# A minibinder against putative ferric-chelate reductase 1

The target is putative ferric-chelate reductase 1 from Folsomia candida.

Target sequence: MRNRVVCLLIIVMNSGNRVHFADSFSVSVPATRSVCKSMKPGHDQYKPQASSSSPGNVTTDITQVRGGETVDVTIYARNGEKFKGFYIQARDEKGAPIGTFNENTYVKTHSCGGIKSNAAHHVNSEDKTKVQVSWTAPANYNGRVQILATIVQRFNTYWTGIKANAISVVG

Starting binder: MSERERRRLLRRLRRIGRRAGYTDKIVASFVNFHKGGFVFNEEILARLTAEDLRRMIRLLREDIREDREIAAAQ

Modelled complex:
């Protein structure tokens, strides 16, 4: 049974006023496109670490699913390791982010290419060893999907291109 | 009054960032990352409270200290 944690996101409406500024959407449109492509945590000064040294990995509970059904995605740290942040997409064979991630207490989403909630990321930078999030396959898609993750151990120390086993979406 | 303190803390955060090699743009990304975002946003610094800024300063100093420890271990 799932309460709407989104109601807590009503913090949104918590009287806080919504001032526009630069509101992050407006100012961040070019930055959003860049992050959607690169999956990097927002600056280019530091290069990603070699993927073989990643402190963690990403997995799924199943590797075949029908369109409209969900897959549980887990990002986890190897024993003794921790991470502060993460970013996830599920990409089709052309490299486009597809499907929908479902927000939860530990995961926010944003949209790439105008498609709702097709990328997911951390809600805070507390040290983590495991985060789970569900992904819903697009209806009517047939093909392979690659879950990709970025793991951020510290702000300027991160790994991109972390891959789960491919998912076959059938019908 | 609290705006004066906020500006003082923001200058301090930026100074600490510059000593660590961060431009103000990168400091904004640092703040955004720690406040639960992934997309960099230059305007976020204008919205920090003094409490936010004290937290960011502490986090940045922790990163600098950890960088030093890693370098010393190599």

All structures and binding outcomes here are computed predictions, and none has been tested by experiment.

## The loop leading into helix 2

Step 1 puts G21→A into the starting binder, our first parent sequence, and the binder is expected to bind far less tightly. G21 has no steady contact with the target, yet the alanine variant finds no reliable pose. The contacts don't explain this, though the loop may need a backbone conformation that suits glycine.

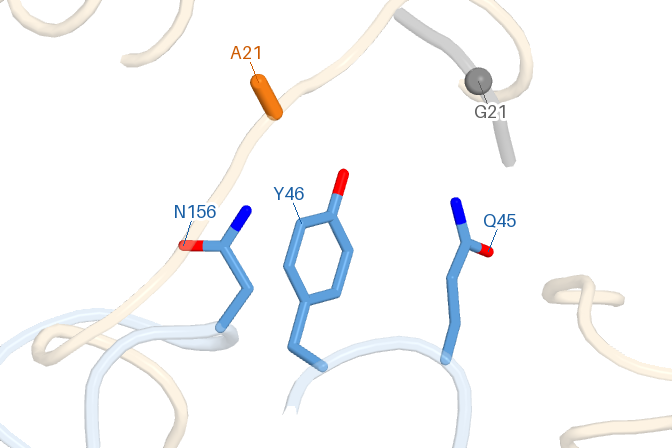
G21→A laid onto the parent's pose near target Q45, Y46 and N156, with the old side chain gray, the new one orange and target residues blue. Dashes in these pictures mark polar contacts in a single prediction; the text goes by what most predictions agree on, which may be fewer bonds.

If the binder takes on Y22→N in step 2, its engagement with the target will likely be severely impaired. Y22 rests against target F155, whereas the variant cannot be placed with confidence. A small polar amide is presumably a poor replacement for the ring, either at the interface or within the binder's fold.

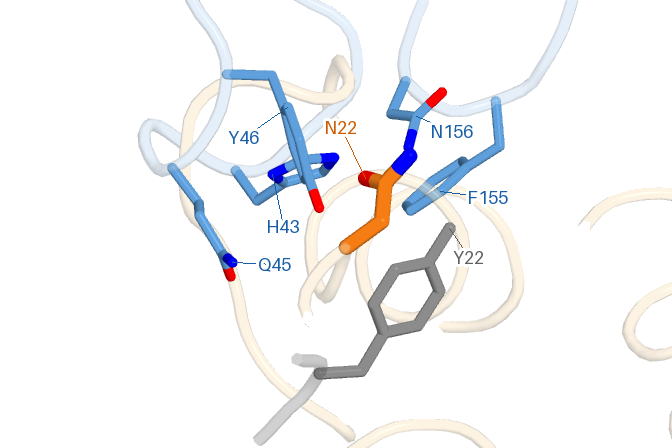
Y22→N laid onto the parent's pose, with target H43, Q45, Y46, F155 and N156.

## Helices 4 and 2 around target F155

In step 3, the D63→Q substitution enhances predicted affinity. D63, in helix 4, makes a hydrogen bond to target R154 involving the backbone. Glutamine keeps that bond, packs against target F155 and hydrogen-bonds to target N156, so the longer, neutral side chain appears to fit this stretch better. Elsewhere, binder F38 gains a backbone-to-backbone bond with target G42, while a few contacts loosen, including binder Y22 against F155. This variant becomes the parent sequence.

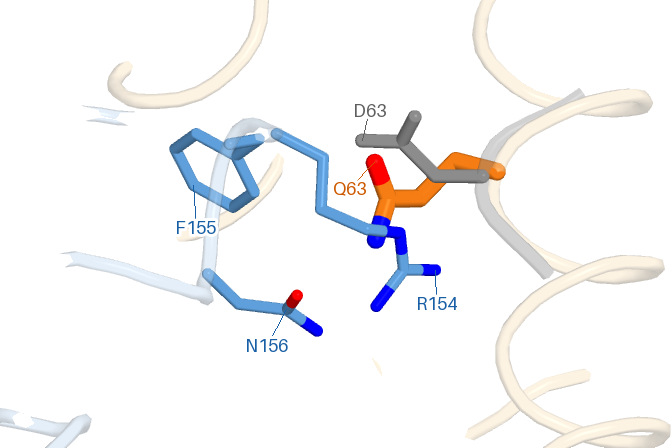
D63→Q beside target R154, F155 and N156.

With F30→P in step 4, the binder is expected to bind much more weakly. F30 lies in helix 2 against target F155, and no dependable pose survives its replacement. Proline removes the aromatic ring and a backbone NH, so it probably disturbs both the packing and the helix.

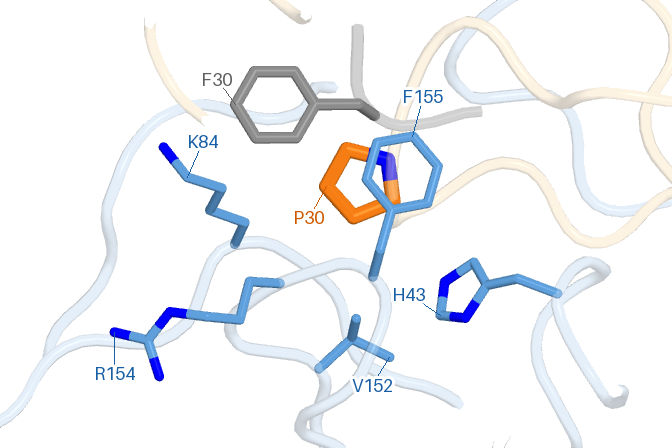
F30→P with target H43, K84, V152, R154 and F155.

## The loop after helix 2, and helix 3

If the binder takes on F38→T in step 5, its engagement will likely be impaired. From its loop, F38 reaches into a pocket formed by target V35, K40, P41, F86, Y87, H121, H122 and T150. Threonine only grazes H121 and loses the backbone bond to target G42. It seems too small to fill this largely aromatic and nonpolar site.

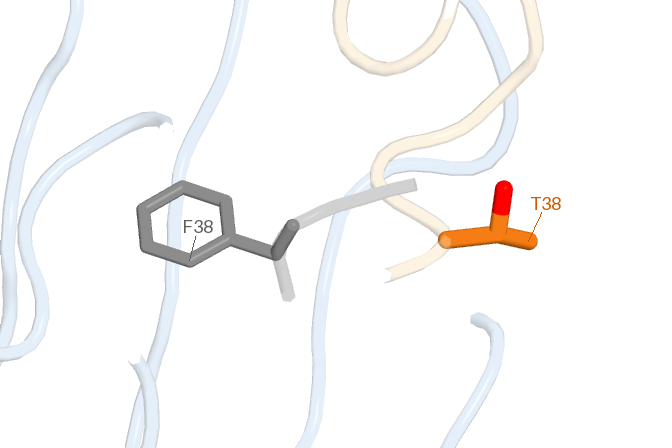
F38→T, with the old binder laid onto the new pose and no target residue near enough to draw.

The F38→Q substitution in step 6 reduces predicted affinity. Glutamine also just brushes target H121, and the pose shifts, taking binder V39 off target V35. Together with threonine, this suggests that the pocket needs a broad hydrophobic face, which a longer polar chain cannot supply.

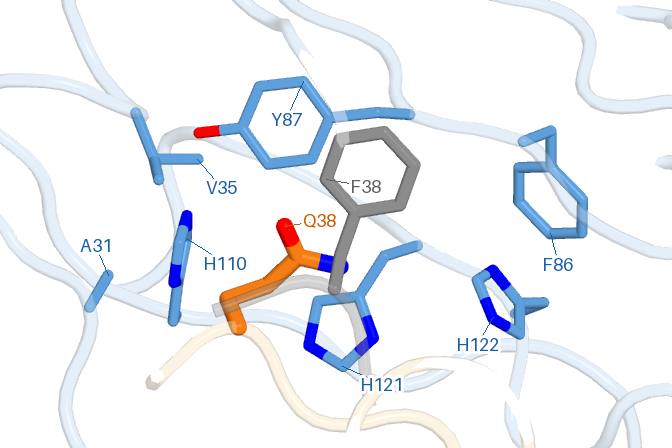
F38→Q with target A31, V35, F86, Y87, H110, H121 and H122.

With R47→V in step 7, the binder is expected to bind less tightly. Neither residue makes steady target contact from this position in helix 3, so the cause is unclear. The effect may be indirect, since binder F38 loses its bond to target G42 and its packing against target H121.

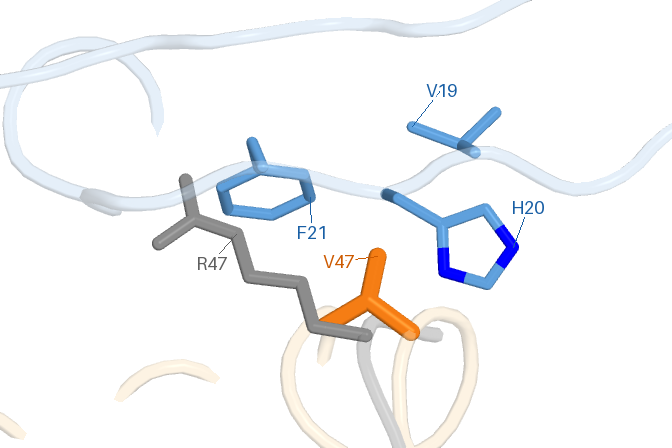
R47→V, with the old binder laid onto the new pose, near target V19, H20 and F21.

If the binder takes on G36→S in step 8, its engagement will likely weaken. G36 skims target K108 and the stretch from H121 to N124, while serine retains only a light touch on H121. The pose moves, and binder F38 again loses its bond to target G42. My inference is that this loop passes too close, or turns too tightly, to accept a side chain here.

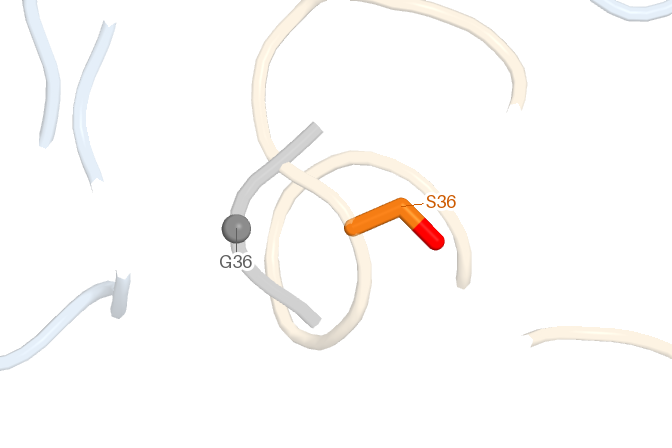
G36→S, with the old binder laid onto the new pose and no target residue within drawing range.

## The contact face of helix 2 and its neighbors

Step 9 combines F33→L, E42→R, E43→D and Q63→K, which together sharply reduce predicted affinity. F33, in helix 2, lies against target K84, G85, H122, S125, V152 and F155; leucine keeps only H122, V152 and F155. In helix 4, K63 loses the hydrogen bonds of Q63 and brings a positive charge close to target R154. Loop position 42 stays clear of the target, and position 43 in helix 3 trades packing on target S26 for a hydrogen bond to target S24. Lost packing and charge repulsion are both plausible causes, but this step cannot separate them.

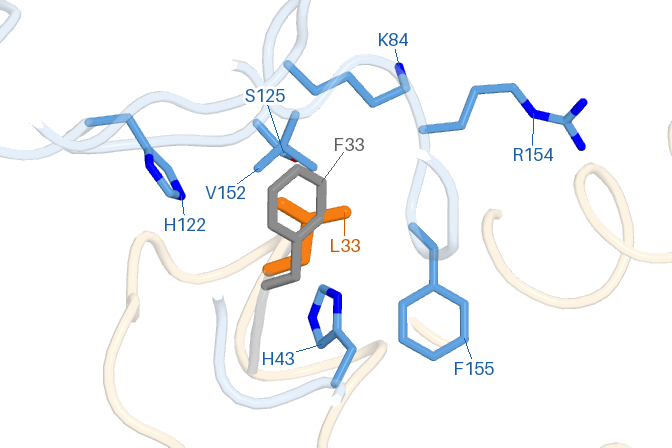
F33→L with target H43, K84, H122, S125, V152, R154 and F155.

With F33→Q alone in step 10, the binder is expected to bind far less tightly. Glutamine hydrogen-bonds to target H43 and H122 and still touches F155, but it gives up the packing against K84, G85, S125 and V152. The new polar contacts apparently cannot make up for the surface that the ring covers.

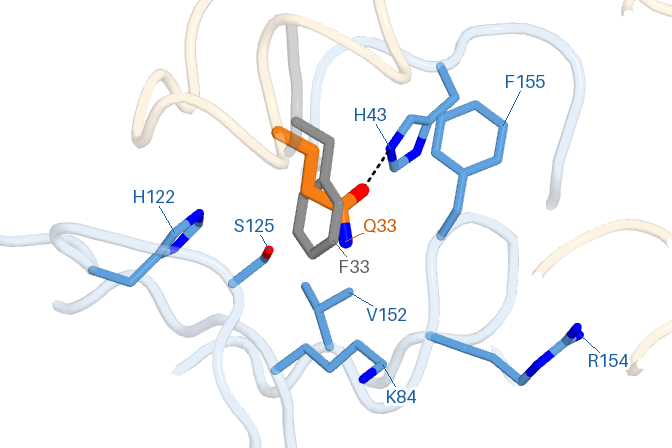
F33→Q with target H43, K84, H122, S125, V152, R154 and F155.

If the binder takes on Y22→N, H34→S, R47→N and E66→F in step 11, its engagement will likely be greatly impaired. In the parent sequence, H34 in helix 2 hydrogen-bonds to target S125, and E66 in helix 4 forms a salt bridge with target R154. Y22 now only brushes the target, and R47 has no steady contact. The variant has no trustworthy pose to inspect. Y22→N alone had that effect in the starting binder, so we cannot judge the other substitutions.

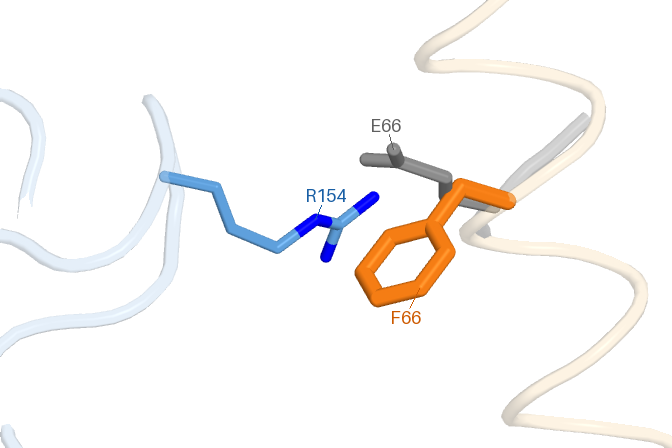
E66→F laid onto the parent's pose beside target R154.

In step 12, the F30→Y substitution greatly reduces predicted affinity. Tyrosine packs against target F155 just as phenylalanine does, and binder H34 loses a backbone hydrogen bond with target S125. These modest changes don't account for so large a drop. Perhaps the position is too enclosed for an added hydroxyl.

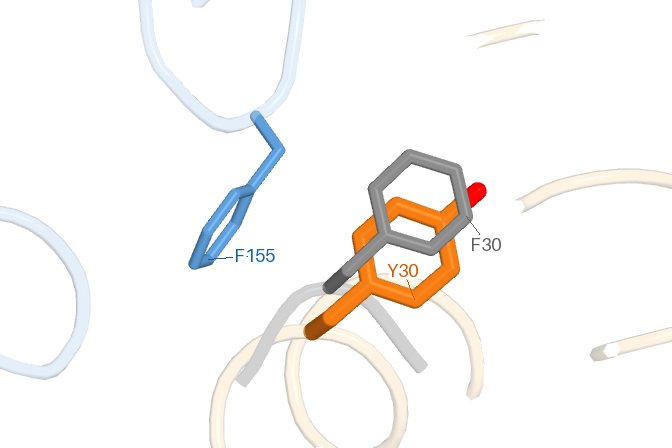
F30→Y beside target F155.

With S29→I, N41→Y, L45→V and Q63→D in step 13, the binder is expected to bind much less tightly. In helix 2, S29 touches target F155, whereas isoleucine meets target Q45. Y41 turns a glancing loop contact into packing against target F25 and V27, and position 45 in helix 3 remains away from the target. D63 forms a salt bridge with target R154 but loses the bond to N156, and binder E66 loses its own bridge to R154. Reversing step 3 probably contributes, although no substitution is isolated here.

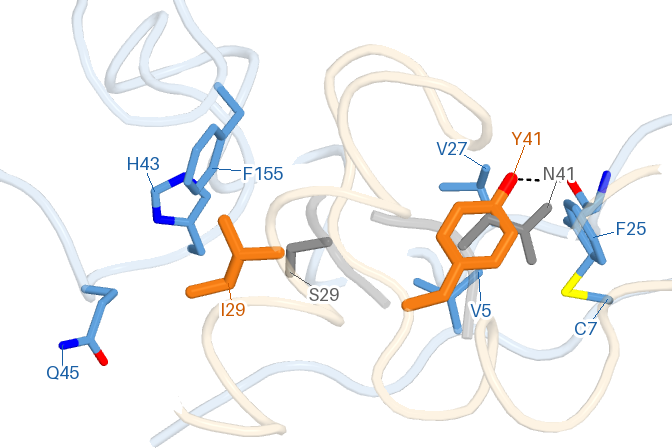
S29→I and N41→Y with target V5, C7, F25, V27, H43, Q45 and F155.

## Helix 2 and the adjoining loop together

If the binder takes on S29→G, K35→M, F38→W and D52→E in step 14, its engagement will likely be enhanced. W38 keeps the pocket contacts of F38 and the bond to target G42, adds packing against target V152, and hydrogen-bonds to the backbone of target K40. Tryptophan suits such a site because it offers both a larger ring and an NH donor.

In helix 2, G29 eases away from target F155, and M35 lightly touches target K108 as well as V123. Position 52 in helix 4 has no steady contact before or after, while binder G36 gains a backbone hydrogen bond with K108. W38 is an attractive explanation, but the gain belongs to the whole set, which is carried into the new parent sequence.

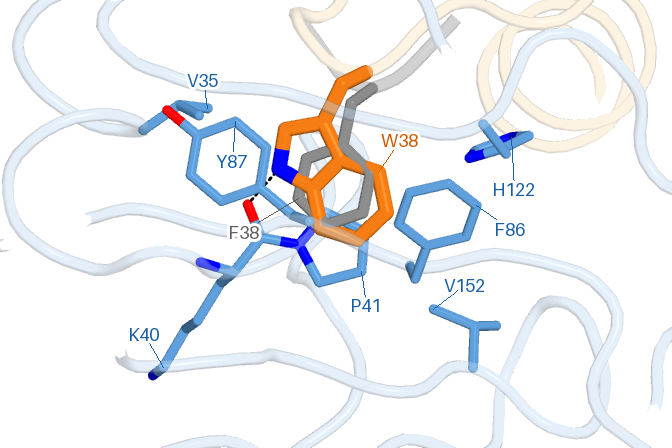
F38→W with target V35, K40, P41, F86, Y87, H122 and V152.

Step 15 introduces F33→V, V39→I, E43→R and E66→K, and these substitutions strongly reduce predicted affinity. Of the broad patch under F33, valine reaches only target V152 and F155. In the loop, I39 keeps target V35 but exchanges A31 and T32 for P30. K66 loses the salt bridge to target R154, position 43 has no steady contact either way, and the pose shifts. The loss fits the other replacements of F33, though the charge reversal at 66 may share the blame.

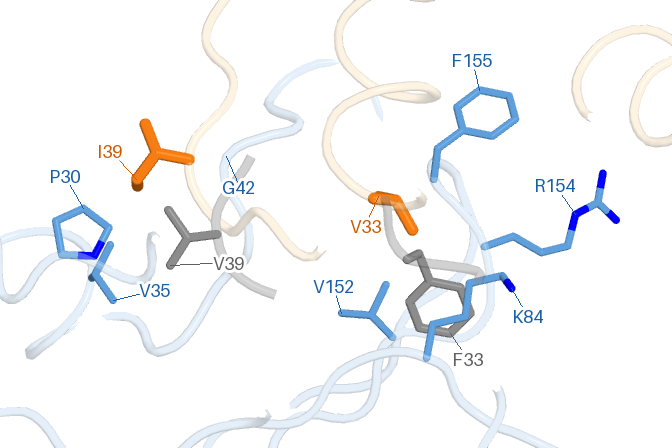
F33→V and V39→I with target P30, V35, G42, K84, V152, R154 and F155.

## What the target wants

The best design is that of step 14, which carries S29→G, K35→M, F38→W, D52→E and D63→Q. It is predicted to bind far better than the starting binder, with a confidently modeled interface.

Final binder: MSERERRRLLRRLRRIGRRAGYTDKIVAGFVNFHMGGWVFNEEILARLTAEELRRMIRLLREQIREDREIAAAQ

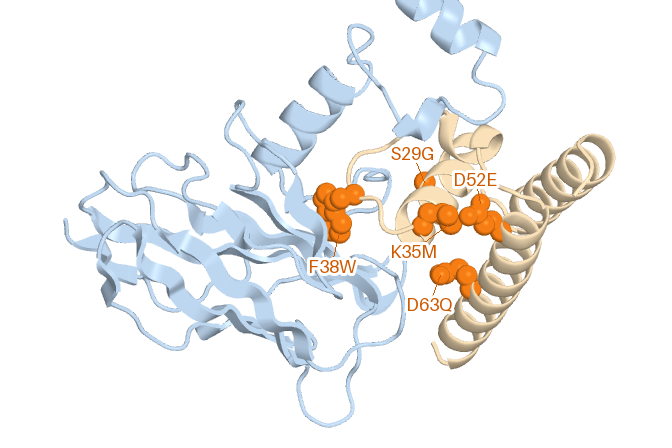
The final complex, with the target pale blue, the binder pale orange and the side chains that differ from the start shown as orange spheres.

The predictions favor a binder anchored by aromatic rings. Position 38 needs a large one for the pocket around target F86, Y87 and H122, with tryptophan in the best design and V39 packing alongside. Position 33 favors phenylalanine, spanning target H122, V152 and F155. Position 30 also favors phenylalanine against F155, where even tyrosine is costly.

Around these anchors, the predictions favor neutral glutamine at binder position 63, reaching target F155 and N156. The best design also keeps acidic E66 and D67 paired with target R154, and H34 bonded to target S125, although none was tested alone.

They argue against small or polar replacements for the rings, proline in helix 2 and, more tentatively, positive charge near target R154. Binder G21, Y22, G36 and R47 are also best kept, since replacing them weakens predicted binding even though they touch the target little or not at all.